A minibinder against a Streptococcus uberis acetyltransferase

The starting design was a 91-residue minibinder that laid its strands and loops against a loop-rich patch of a GNAT family acetyltransferase from Streptococcus uberis. All structures and binding outcomes described here were computed predictions, not measurements.

Target sequence: MDIQRIREEDNADISVIIKASLEAVGLNIPGTAYTDPQLNDLFHYYQNQDRAAYFIALDNDKVIGGVGFGPVTDSICELQKCYVKASERNQGVGQELLKHVINEAKRNGFKYMYLESSHLLQEAIPFYEKNGFRSLNKPLPNQQNHHAMDIWMLKEISKSC

Starting design: NYIDAPIPPDESDDGTIQVLVELKIDEDGNIELVVFGLDDEEKAKEAMKKVVKALEKKEGKKVDKIDLDKPPEKKELNGSVYFVYKLKLKN

Modelled complex:
């Protein structure tokens, strides 16, 4: 398994994975990533954004998952669109993607990583808690406006040597 | 240049973060302090003062007392309220 920056040829495959993941739990609704206009072209979206990147996991040259990050404040980034193809789940792909994106966020000067998720993504909270994320009582101010998400978590990444 | 605020106090019974404070301080001692997670200006001021007290102890300097009594700028983005304090760290 290799992790690398998204390429233009990866757009369709990762879009399918993200949409299928949200459909499977009934989050194919407004106020989630499902209706984000950038979902159709993540390569150019991230290429044109400062202090942001999207990464693809490849297995034998096939896209099996991805994760990105982008700024919320100067010191806080957001973990974005972290999904693994359903047939590849529980094989450590999500763990490797998270490790990669945290290291990249640290190299971009971020001290904290914020995320928004849903109770409908039943494995999300335990997964992020195992990785040092703590629940927030309220969402941080965020331009993404994913108002249908109801779980907010935060990790201090500056101390994760 | 940037100085991290202390981690929120905590203890909520279930480990949930209630308040987050972000702090920036420049070479001249100008501080921008942002309080997240509170809708109430009085509670935001209390959180700000806790962080300021910790900063003063760490730096061996005082924040201008007049700045502590000024009301914050109250802001909102997509339904999330936050408070911005402009303070000055003095000798």
């Amino acid at each position: 398994m290799d992790i690398q920056r998204i390429r233009e040829e990866d757009n369709a495959d990762i879009s399918v994975i993200i949409k299928a993941s949200l459909e499977a739990v009934g989050l194919n609704i407004p106020g989630t990533a499902y209706t984000d206009p950038q979902l159709n072209d993540l390569f150019h979206y991230y290429q044109n954004q400062d202090r942001a990147a999207y990464f693809i996991a490849l297995d034998n040259d096939k896209v099996i998952g991805g994760v990105g990050f982008g700024p919320v404040t100067d010191s806080i980034c957001e973990l974005q669109k972290c999904y693994v193809k359903a047939s590849e789940r529980n094989q450590g792909v999500g763990q490797e993607l998270l490790k990669h994106v945290i290291n990249e966020a640290k190299r971009n000067g971020f001290k904290y990583m914020y995320l928004e998720s849903s109770h409908l993504l039943q494995e999300a909270i335990p997964f992020y808690e195992k990785n040092g994320f703590r629940s927030l009582n309220k969402p941080l101010p965020n331009q993404q406006n994913h108002h249908a998400m109801d779980i907010w978590m935060l990790k201090e990444i500056s101390k994760s040597c | 240049n940037y100085i991290d605020a202390p981690i929120p106090p905590d203890e909520s019974d279930d480990g949930t973060i209630q308040v987050l404070v972000e702090l920036k301080i420049d070479e001249d001692g100008n501080i921008e302090l942002v309080v997240f997670g509170l809708d109430d200006e009085e509670k935001a001021k209390e959180a700000m003062k806790k962080v300021v007290k910790a900063l003063e102890k760490k730096e061996g300097k005082k924040v201008d007392k007049i700045d502590l009594d000024k009301p914050p700028e109250k802001k909102e983005l997509n339904g999330s309220v936050y408070f911005v304090y402009k303070l000055k760290l003095k000798n």

The binder's T16, I17 and Q18 followed the target from R134 to N137, while its L20, F36, L77, S80 and Y82 gathered around target L140 and P141. Salt bridges joined binder K24 to target D74 and binder D39 to target K138.

The first design made the binder substitutions Q18->N + F36->L. Q18 had rested against target N137 and hydrogen-bonded to it, and F36 had covered target L140 and P141. With both in place, the binder was predicted to underperform the start. N18 kept only the hydrogen bond, L36 reached only P141, and binder S80 lost its bond to target P139. The smaller side chains probably left a looser fit.

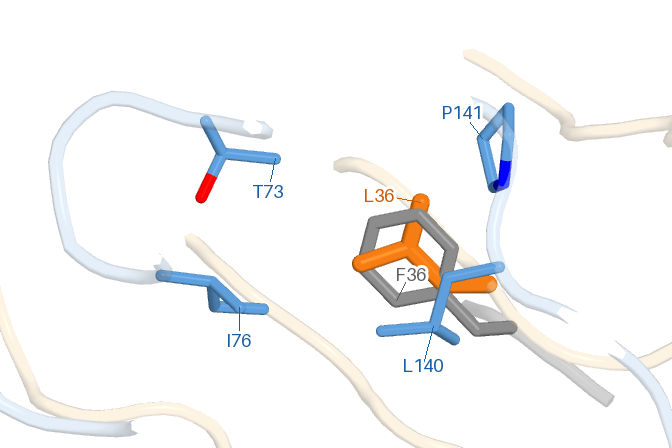
F36->L near target T73, I76, L140 and P141, with the old side chain gray, the new one orange and the target's residues blue. Here and below, any dashes link polar atoms that lie close in one sampled model; the discussion ignores those that don't recur across predictions.

Next came T16->S + L20->F + F36->I. T16 had lain along target S135 to N137, L20 against target L140 and L154, and F36 over target L140 and P141. Once these were introduced, the modelled interaction weakened sharply relative to the start. The binder could not be placed reliably. Reshaping two hydrophobic residues may have spoiled the fit, but no single substitution could be blamed.

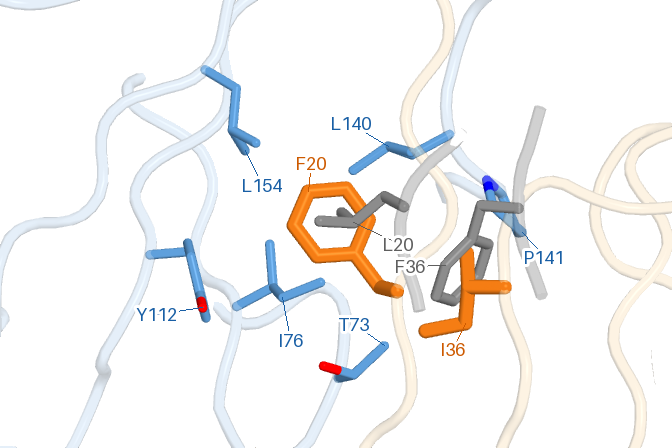
L20->F + F36->I near target residues including L140, P141 and L154.

In D4->N + S80->V, the aspartate had grazed target K111, and the serine had touched target P141 and bonded to the backbone of P139. Predicted binding afterward was stronger, making this the best design so far. N4 met target Y112, and V80 lay against both prolines. Valine plausibly suited their nonpolar rings, though either substitution could have supplied the gain. Both were carried forward.

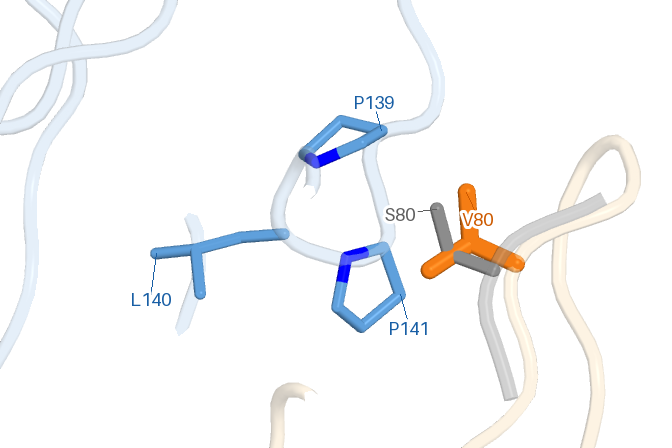
S80->V beside target P139, L140 and P141.

I17->S + N78->T changed two loops. I17 had contacted target R134, L136 and L154 while pairing its backbone with S135 and N137. N78 had bonded to the target backbone at N142 and Q143 and touched N145. In the prediction, this binder fell far short of the best design so far. S17 made no lasting contact, its loop neighbors lost contacts too, and T78 kept only the N142 bond. The isoleucine may have been holding its loop in position for backbone pairing.

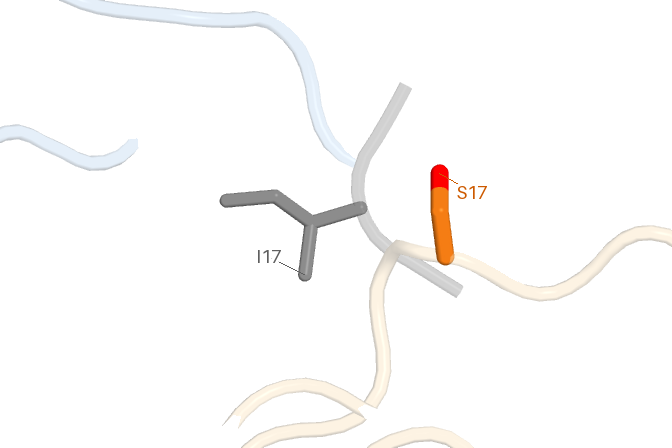
I17->S, with the old binder laid onto the new pose and no target residue close enough to draw.

N4->Y + K24->Y replaced the asparagine beside target Y112 and the lysine paired with target D74. With the tyrosines introduced, computed binding persisted about unaltered, and neither was kept. Y4 found no stable partner, while Y24 leaned on D74 without a salt bridge, suggesting that this charge pair was dispensable.

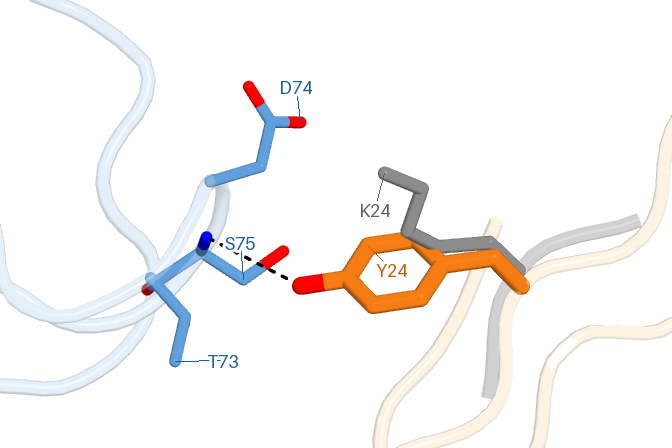
K24->Y beside target T73, D74 and S75.

L20->R changed only the leucine that sat against target L140 and L154. Predicted binding was far weaker than for the best design so far, with no dependable placement of the binder. Arginine's charge is costly to take out of water, and two leucines probably offered nothing in return.

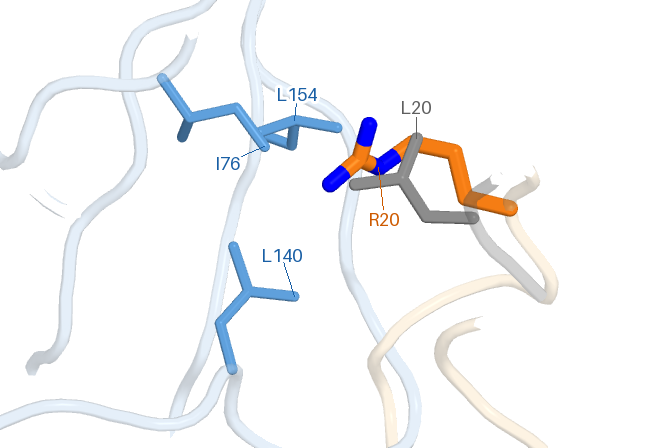
L20->R laid onto the earlier design's pose, near target I76, L140 and L154.

Y82->T exchanged a tyrosine that had rested on target P141. With threonine in place, the binder was predicted to trail the best design so far by a wide margin, and its position became uncertain. Aromatic rings stack well against proline, and threonine was probably too short to fill that role.

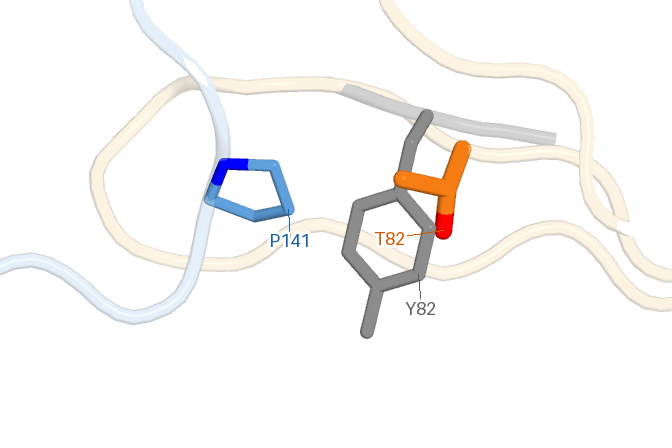
Y82->T beside target P141.

L77->N altered a residue lying along target P141, N142 and Q143. Once it was introduced, the modelled interaction weakened greatly. N77 still touched P141 and gained a hydrogen bond to the N142 backbone, but no longer lay against N142 and Q143. The new bond apparently could not replace leucine's broader nonpolar contact.

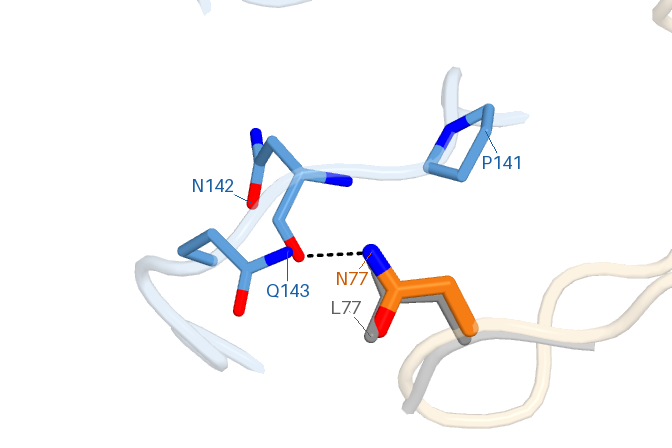
L77->N beside target P141, N142 and Q143.

G37->L put a side chain on a loop glycine that had only brushed target K138. Computed binding was stronger than for the best design so far. L37 reached target L136 and K138, probably adding hydrophobic contact with the leucine and the lysine's carbon chain. The substitution was carried forward.

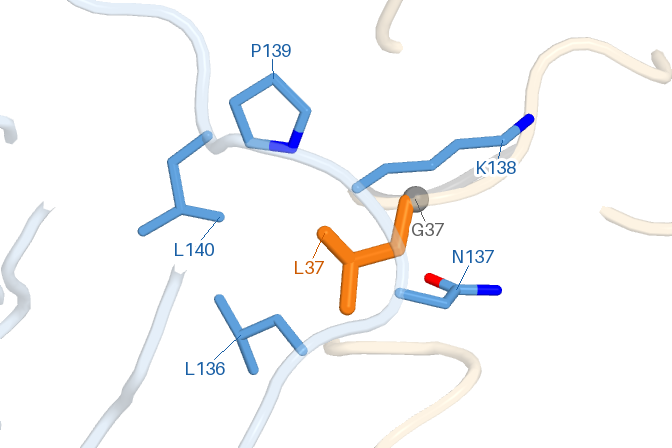
G37->L beside the target stretch from L136 to L140.

Q18->N + K86->R revisited the glutamine bonded to target N137 and changed a lysine with no regular target contact. The resulting binder was predicted to roughly match the best design so far and was not kept. N18 only skimmed N137, R86 stayed unengaged, and binder L37 picked up target L140. This hinted that F36->L had caused the first design's loss, although the surrounding sequence now differed.

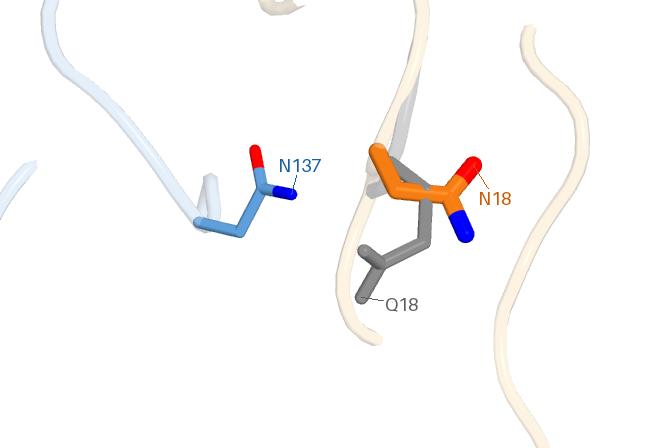
Q18->N beside target N137.

I3->L changed a first-strand residue that had no consistent contact with the target. After the swap, the predicted interaction was essentially unchanged. L3 found no partner either, as might be expected of a conservative change outside the interface, and I3 stayed.

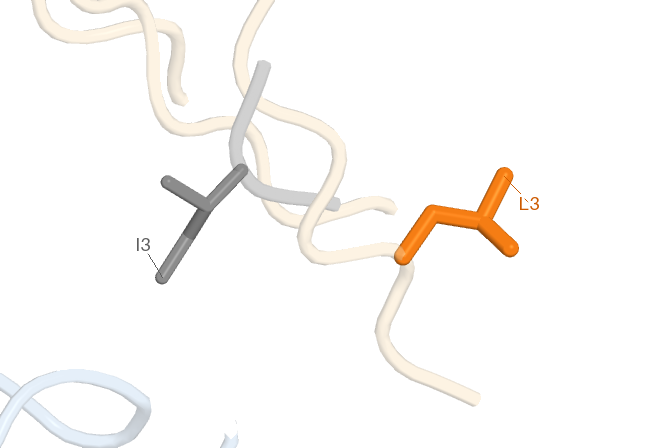
I3->L, with the old binder laid onto the new pose and no target residue within drawing range.

In N1->A + I17->F + F36->Y, N1 had been free of the target, I17 had held target R134 to N137, and F36 had covered target L140 and P141. Modelled binding was weaker than for the best design so far. The binder shifted, and although F17 reached target L154 and Y36 kept the old partners, the backbone bond to N137 disappeared. The bulkier ring at binder position 17 may have disturbed the pairing, but it was not tested alone.

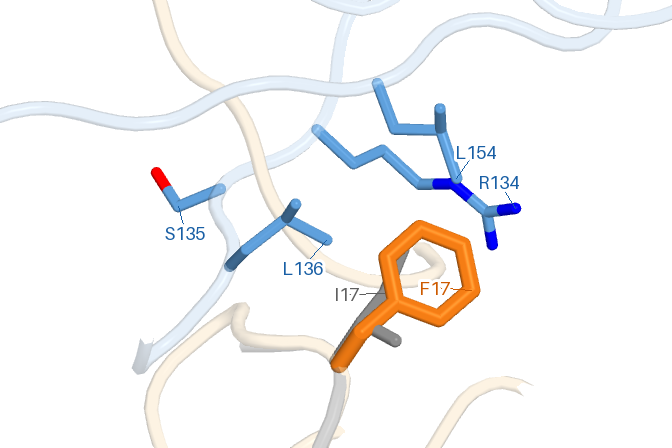
I17->F among target R134, S135, L136 and L154.

Q18->E + E22->K + L77->K altered charge at three sites. Q18 had bonded to target N137, E22 had bonded to target T73, and L77 had lined target P141 to Q143. With these in place, the binder was predicted to do far worse than the best design so far. No trustworthy arrangement emerged to explain why, though the result agreed with the earlier cost of making L77 polar.

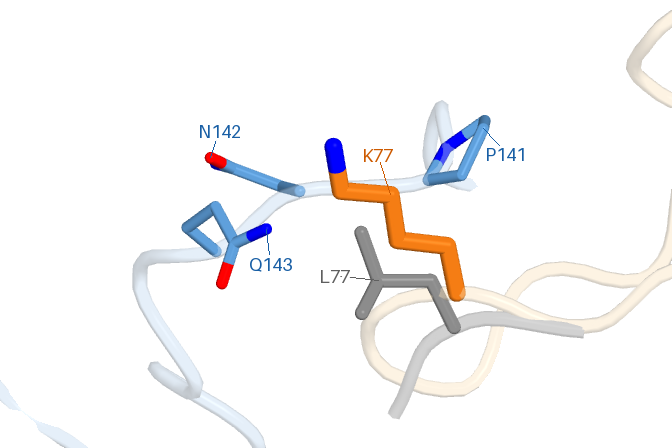
L77->K laid onto the earlier design's pose, near target P141, N142 and Q143.

P6->V + P9->L + I66->S changed two first-strand prolines and a helix residue. Only P9 had approached the target, faintly, at R134. Once these were introduced, the computed interaction strengthened over the best design so far, and all three were kept. V6 nestled against target I76 and Y112, and the binder backbone bonded to Y112 from V6 and to target K111 from N4. L9 and S66 had no lasting partners. Proline lacks a backbone NH, so removing it may have helped the strand bond to the target, though no substitution was isolated.

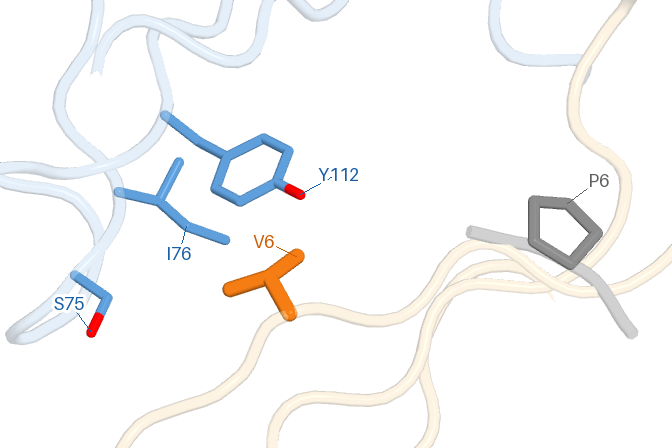
P6->V near target S75, I76 and Y112, with the old binder laid onto the new pose.

T16->F + Q18->Y replaced the threonine along target S135 to N137 and the glutamine bonded to N137. Predicted binding was much weaker than for the best design so far. F16 lost its hold, Y18 only grazed target R134, and the backbone bonds from binder N4 and V6 vanished. The rings were probably too bulky for this closely fitted segment.

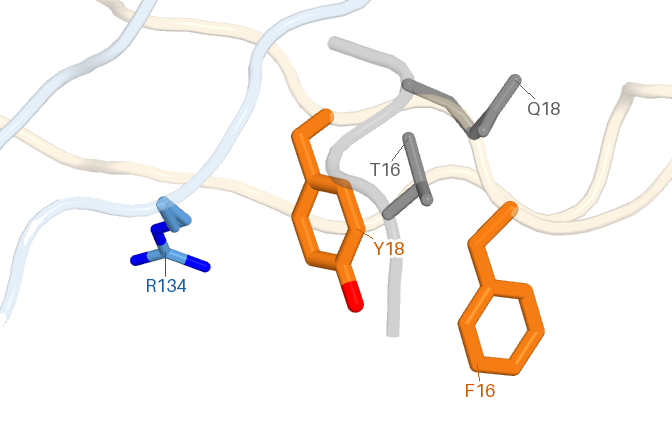
T16->F + Q18->Y near target R134, with the old binder laid onto the new pose.

The best design overall carried D4->N + P6->V + P9->L + G37->L + I66->S + S80->V. It was predicted to bind far better than the start, with a confidently modelled interface.

Final design: NYINAVIPLDESDDGTIQVLVELKIDEDGNIELVVFLLDDEEKAKEAMKKVVKALEKKEGKKVDKSDLDKPPEKKELNGVVYFVYKLKLKN

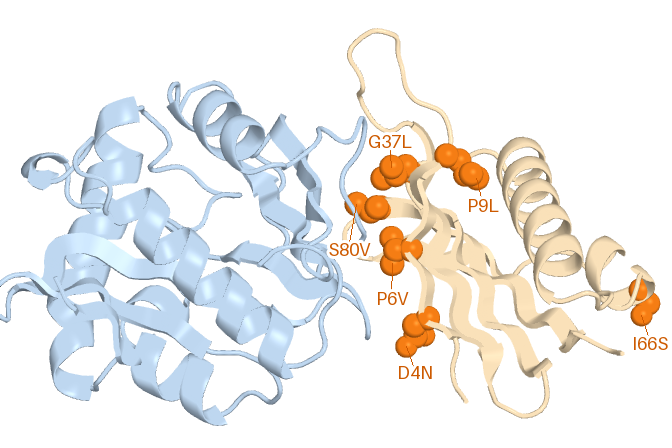
The final complex, with the target pale blue, the binder pale orange and side chains that differ from the start as orange spheres.

The predictions favored nonpolar cover for target L136, P139 to P141 and L154. On the binder, that meant leucines at 20, 37 and 77, aromatic rings at 36 and 82, and possibly valine at 80. They also favored backbone hydrogen bonds, from binder I17 to target S135 and N137, and from binder N4 and V6 to target K111 and Y112. Branched hydrophobic residues at binder positions 6 and 17 and modest polar ones at 16 and 18 seemed to suit those bonds, although that evidence came from combined substitutions. The salt bridge from binder K24 looked replaceable. What the predictions argued against in the binder was charge at 20, a polar residue at 77, a small one at 82 and, less certainly, serine at 17 or bulky rings from 16 to 18.